# Side-chain swaps in a minibinder against a heme iron utilization protein

This site posed a mixed chemical problem: a binder had to cover a hydrophobic patch between helices while accommodating the acidic and polar side chains around it. The target was a heme iron utilization protein from Gammaproteobacteria, possibly a single domain of it, and the binder was a 64-residue helical miniprotein. All structures and outcomes here were computed, not measured, and may not reflect real binding.

Target sequence: MTSQLAQHDYLRPEDTPALLDHLPTLGPITCVILHGGCVFEFSGDFPGGQRSESHLNLNNNGSGFHGHLSLGAMHRVRFQDRPHMGRASYAFVFENDQGQCLFKVFLGRDANGEVFEDQLAFFQQLRLQGSMTAHREYDA

Starting binder sequence: MSEKEALEIMKKALKKELKELKEELEENMKSEKKDVKLSVELRMEIFEVLRMIYKIEEMIEELQ

The starting binder met the target mainly through its second helix. Binder residues R43, M44 and F47 covered the patch formed by the target's A18, L19, L26, F122 and L126. At one end, the binder's K34 paired with the target's D118, and at the other, its Y54 hydrogen-bonded to the target's D21 and R51. Swaps always refer to binder positions.

## R43V+F47Y

In simulations of the complex, R43V+F47Y bound far less favorably than the starting design. R43 had lain against the target's H22, L26 and F122, hydrogen-bonded to the backbone of T25 and L26, and formed a salt bridge with D118. F47 had contacted the target's D15, A18, L19 and L126. The variant could not be placed reliably. Valine's short reach or a hydroxyl in a nonpolar pocket may have been responsible.

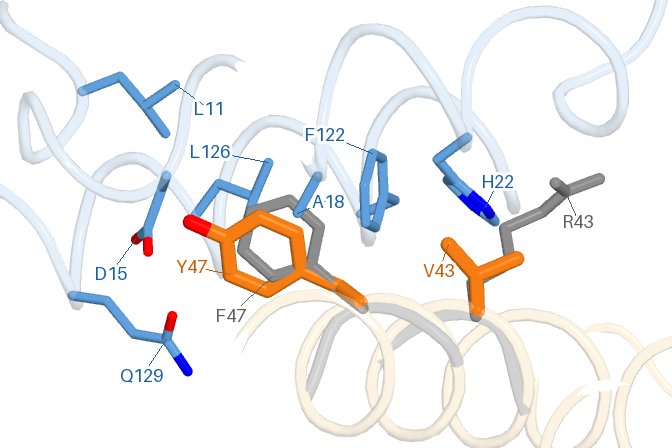
R43V+F47Y overlaid on the earlier pose near the target's A18, H22, F122 and L126, with old side chains gray, new ones orange and target residues blue. Only one of the repeated predictions is pictured each time, with dashes for its possible hydrogen bonds; the text follows the consensus of the predictions, so the two can differ.

## M44Y+I46S

M44Y+I46S left predicted binding essentially unchanged. M44 had rested on the target's F122, Q125 and L126, whereas tyrosine kept only Q125 and added a hydrogen bond to Q129. Serine at 46 mostly gave up isoleucine's contact with the target's H22. The binder's E48 also hydrogen-bonded to Q129, so new polar contacts may have offset the lost packing.

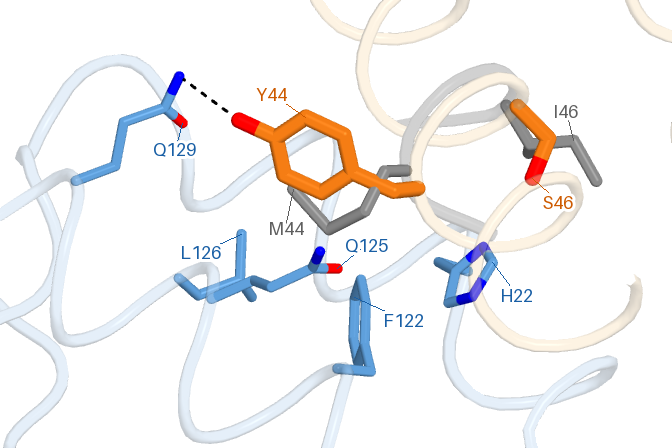
M44Y+I46S with the target's H22, F122, Q125, L126 and Q129.

## R43F+F47L

With R43F+F47L, the binder likely ranked below the best design so far, still the starting one. No dependable pose emerged. Phenylalanine could not reproduce arginine's side-chain bonds to the target's backbone and D118, and leucine offered less surface to the pocket around L19 and L126. Hydrophobicity at both positions was apparently not enough.

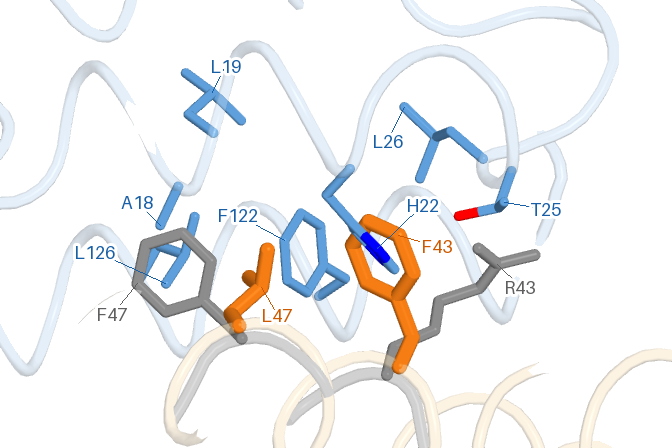
R43F+F47L overlaid on the earlier pose near the target's L19, H22, L26, F122 and L126.

## K34H+M44F

The modelled K34H+M44F variant bound about as favorably as the best design so far. Histidine only grazed the target's D118, where lysine had formed a salt bridge, although the binder's S39 now touched that aspartate. F44 left methionine's contacts for the target's Q129. Neither the salt bridge nor methionine's exact fit appeared essential.

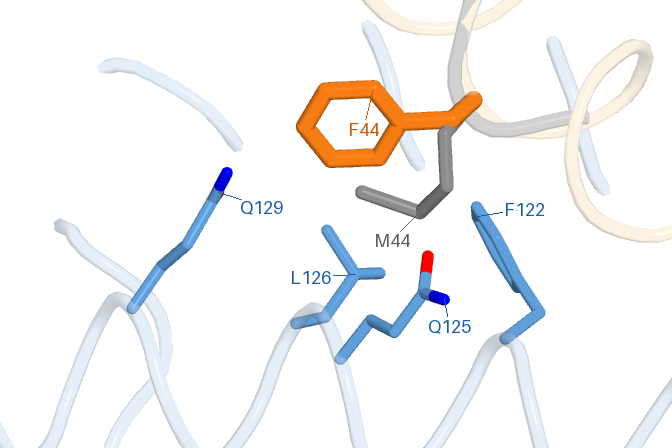
M44F with the target's F122, Q125, L126 and Q129.

## R43Q+F47H

R43Q+F47H pushed predicted binding sharply downward, and the binder's placement became uncertain. Glutamine lacked the charge that had paired R43 with the target's D118. Histidine put a smaller, polar ring where F47 had met the target's L19 and L126, which may have left the patch poorly covered.

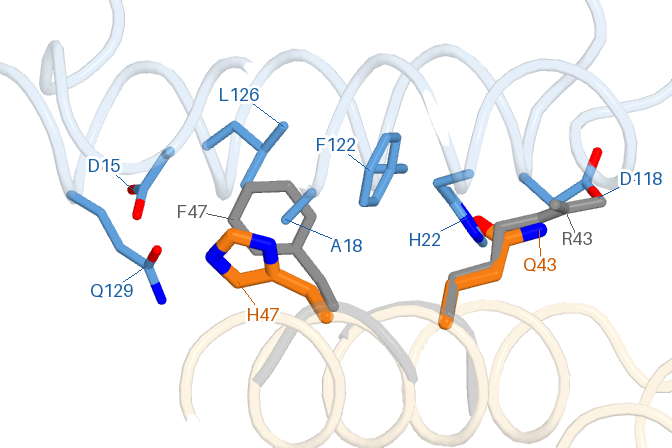
R43Q+F47H overlaid on the earlier pose near the target's H22, D118, F122 and L126.

## M44F+L50M

With M44F+L50M, the binder likely ranked alongside the best design so far. F44 retained only the target's Q125 from methionine's contacts. M50 kept leucine's contacts with the target's A18 and D21 and extended to H22, consistent with a longer, flexible chain, but this brought no net predicted gain.

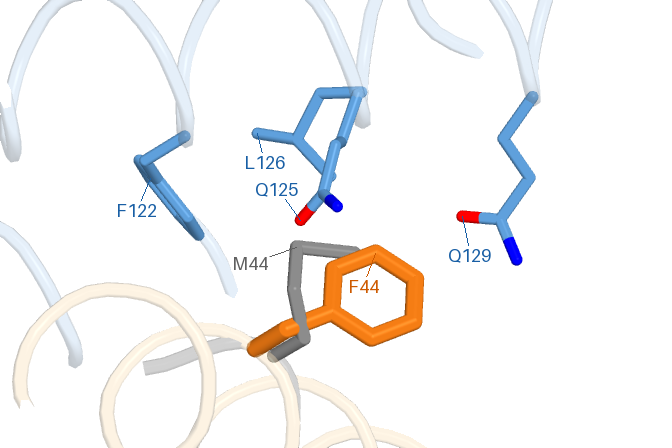
M44F beside the target's F122, Q125, L126 and Q129.

## M29E+I46M

In the simulated complex, M29E+I46M bound roughly as well as the best design so far. M29, on the first helix, had only brushed the target's D118, and glutamate placed a like charge near it. M46 kept isoleucine's contact with the target's H22 and added T25. Either both effects were small or they cancelled.

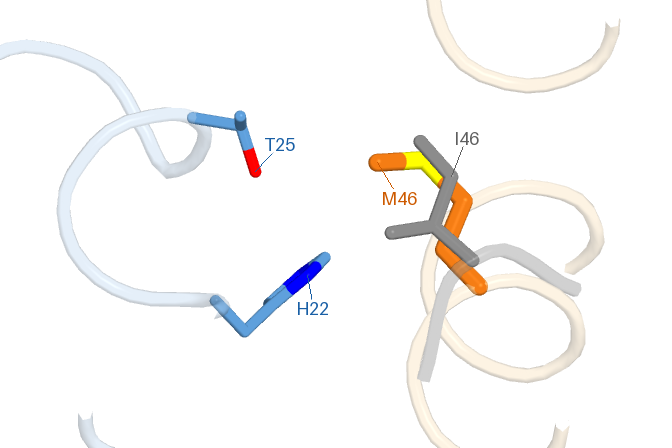
I46M with the target's H22 and T25.

## L25F+F47Q

L25F+F47Q caused a large drop in predicted binding and gave no trustworthy pose. The binder's L25 had been just within reach of the target's T25, and a larger ring may have crowded that spot. Glutamine at 47 replaced the ring against the target's L19 and L126 with an amide, probably a poor partner for leucines.

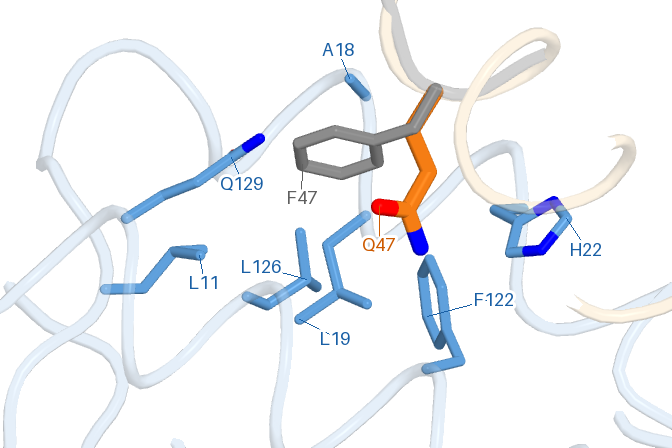
F47Q overlaid on the earlier pose near the target's A18, L19, F122 and L126.

## L25F+M44V

With L25F+M44V, the binder likely fell below the best design so far. Its position was again unresolved. Valine is short and a weak helix former, and may not have reached the target's F122, Q125 and L126 as methionine had. However, L25F was shared with the preceding design and could have contributed to both losses.

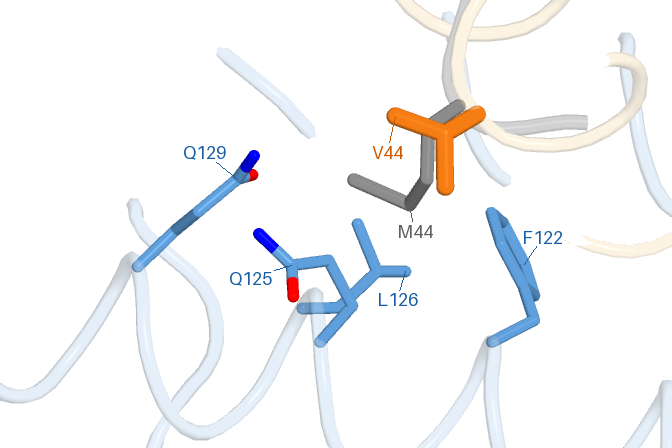
M44V with the target's F122, Q125, L126 and Q129.

## L50I+K55G

Simulations put L50I+K55G about level with the best design so far. Isoleucine preserved leucine's packing on the target's A18 and D21 and also touched H22. Position 55 made no lasting target contact as either lysine or glycine, which probably explained its tolerance.

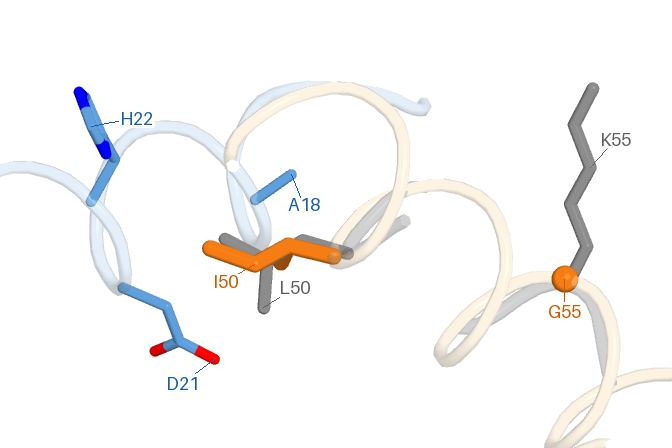
L50I+K55G with the target's A18, D21 and H22.

## M44E+R51A

M44E+R51A drove predicted binding steeply down, leaving no reliable pose. Glutamate brought a charge to where methionine had covered the target's F122 and L126. Alanine removed the binder R51's packing and salt bridge with the target's D15, along with its proximity to the like-charged R12. The two effects could not be separated.

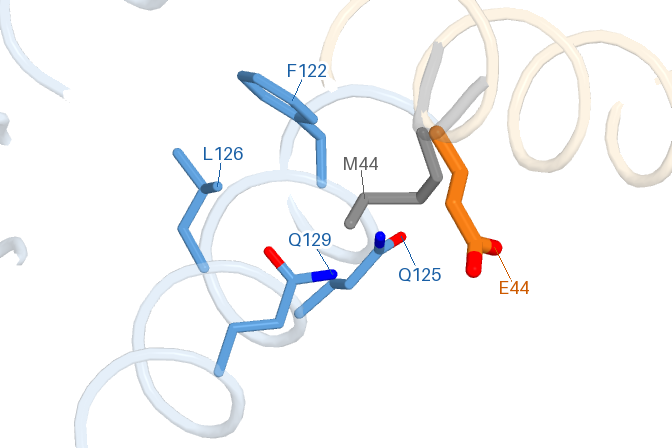
M44E with the target's F122, Q125, L126 and Q129.

## R43L+F47N

With R43L+F47N, the binder likely ranked far below the best design so far. The complex was not resolved with confidence. Leucine could not form arginine's polar links to the target's T25, L26 and D118, while asparagine was probably too small and polar for the pocket F47 had filled.

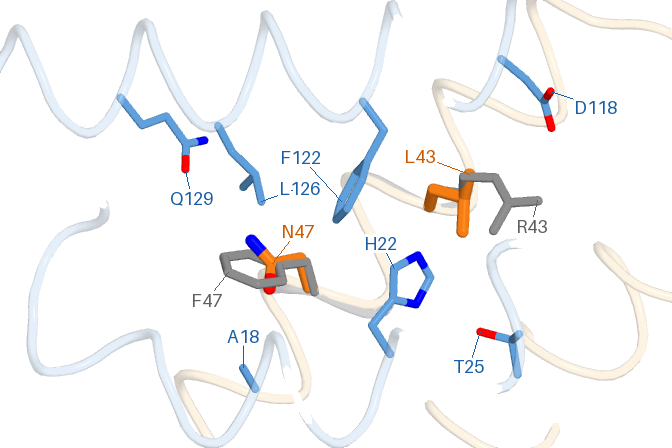
R43L+F47N overlaid on the earlier pose near the target's A18, H22, D118, F122 and L126.

## M44R+F47A

In simulations, M44R+F47A bound much less favorably than the best design so far and had no well-defined placement. M44 and F47 had both rested on the target's L126. Introducing a charge at one position and removing the ring at the other plausibly stripped the patch of its hydrophobic cover.

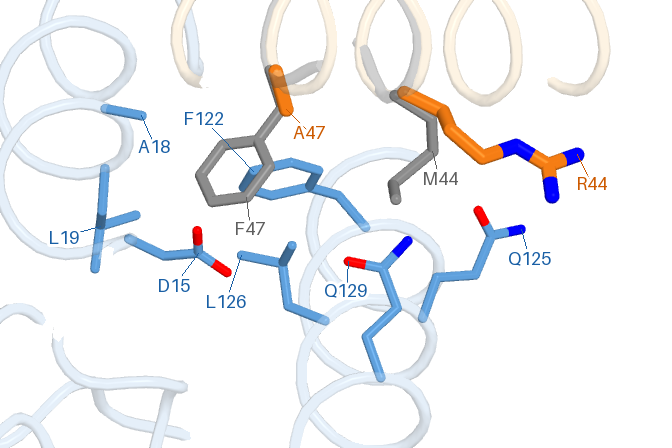
M44R+F47A overlaid on the earlier pose near the target's L19, F122, Q125 and L126.

## K34M+R43L

K34M+R43L lowered predicted binding greatly. No credible pose was found, even though F47 was intact. The swaps removed the salt bridges from both K34 and R43 to the target's D118, possibly leaving it without a polar partner. Branched leucine may also have fitted poorly among the target's H22, L26 and F122.

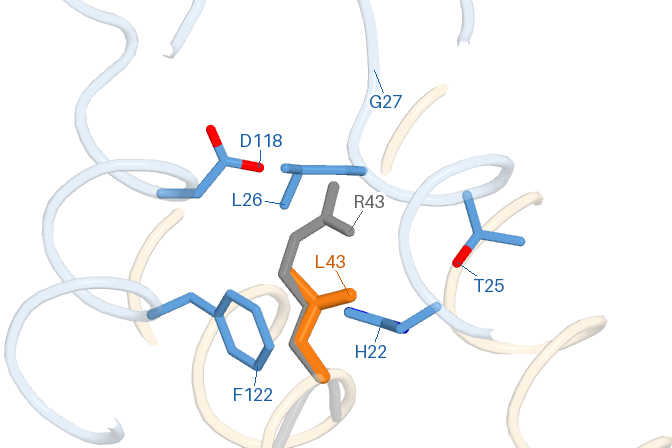
R43L overlaid on the earlier pose near the target's H22, L26, D118 and F122.

## R43Y+L50P

With R43Y+L50P, the binder likely ranked level with the best design so far. Tyrosine kept arginine's packing on the target's H22, L26 and F122 and its hydrogen bond to the L26 backbone, and the residue's own backbone bonded to H22. The salt bridge to D118 gave way to packing, while the binder's S39 gained a hydrogen bond there. Proline lost leucine's contact with the target's A18, scarcely reached D21 and would normally strain a helix. Position 43 therefore did not appear to need a charge.

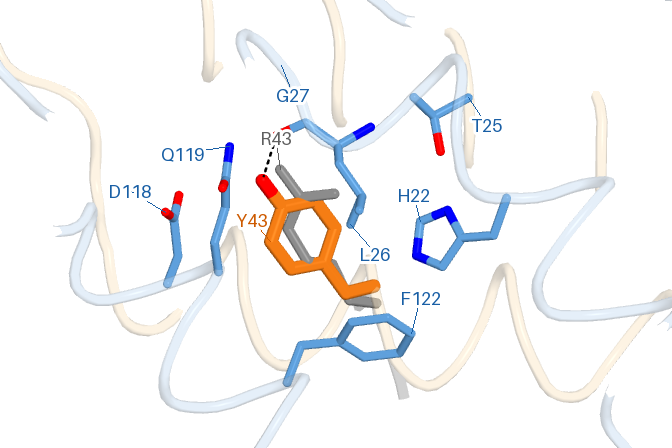
R43Y with the target's H22, L26, D118 and F122.

## M29Q+R51K

In the modelled complex, M29Q+R51K bound far more favorably and became the best design so far. Glutamine turned methionine's marginal contact with the target's D118 into a hydrogen bond, where glutamate had offered only a like charge. K51 still lay against the target's D15 and near R12, but lost arginine's salt bridge. The binder's F47 also gained contact with the target's H22. The new hydrogen bond and closer seating may have helped, although neither swap was tested alone.

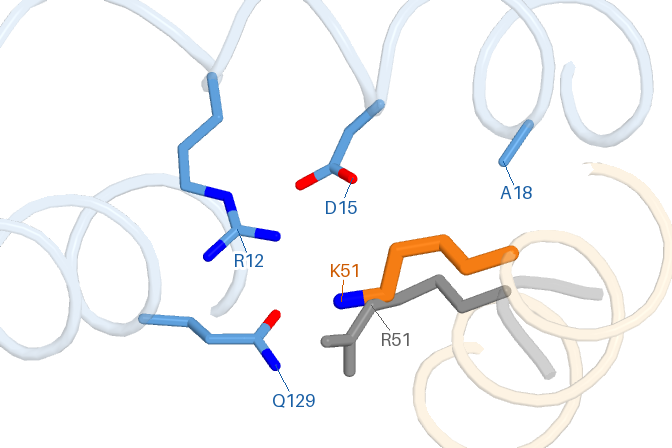
R51K with the target's R12, D15, A18 and Q129.

## L38K+R43M

Added to M29Q+R51K, L38K+R43M pushed predicted binding further upward and was also kept. Methionine retained packing on the target's H22, L26 and F122, and the binder's backbone hydrogen bond to H22 persisted. It gave up arginine's bonds to the target backbone and lay against D118 without a salt bridge. As in the tyrosine variant, the binder's S39 hydrogen-bonded to D118 and its L25 settled against the target's T25. An unbranched, flexible chain may have fitted well once other residues satisfied the aspartate. Position 38 had no steady target contact before or after, so the contacts did not explain any contribution from lysine.

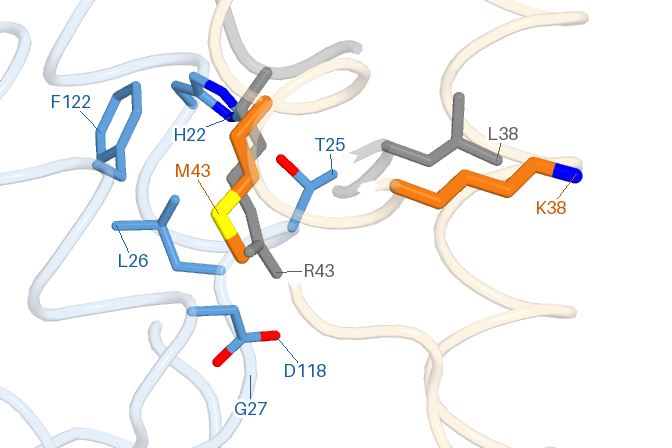
L38K+R43M with the target's H22, T25, L26, D118 and F122.

## The resulting design and the site's preferences

The best design overall was M29Q+L38K+R43M+R51K. It was predicted to bind far better than the start, with a confidently modelled interface.

Final binder sequence: MSEKEALEIMKKALKKELKELKEELEENQKSEKKDVKKSVELMMEIFEVLKMIYKIEEMIEELQ

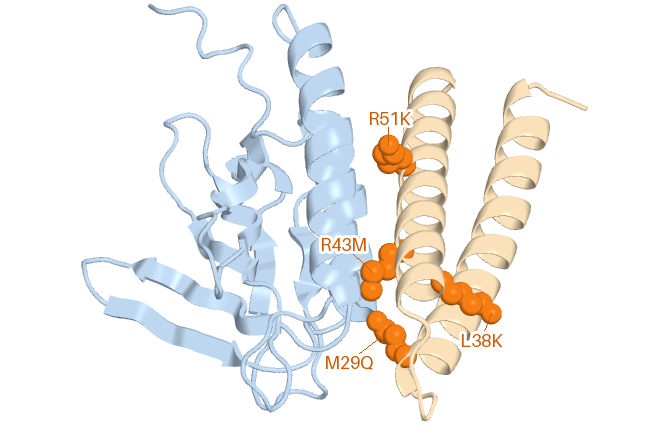
The whole final complex, with the target pale blue, the binder pale orange and the changed side chains as orange spheres.

The predictions favored a hydrophobic core at binder positions 43, 44 and 47. Phenylalanine at 47 covered the pocket around the target's A18, L19, F122 and L126, and every design that replaced it fared worse, although each carried another swap. Position 43 accepted arginine, tyrosine or methionine against the target's H22, L26 and F122. Position 44 accepted methionine or an aromatic ring.

Around this core, the predictions favored polar partners for the target's D118, supplied by the binder's Q29, K34 and S39. At the other end, the binder's K51 lay against the target's D15, its E48 and K51 hydrogen-bonded to Q129, and its Y54, never varied, bonded to the target's D21 and R51. Binder positions 46, 50 and 55 were tolerant.

On the evidence of these paired swaps, the predictions argued against replacing F47, placing valine or a charge at 44, introducing phenylalanine at 25, or removing both salt bridges to the target's D118 without supplying another polar partner.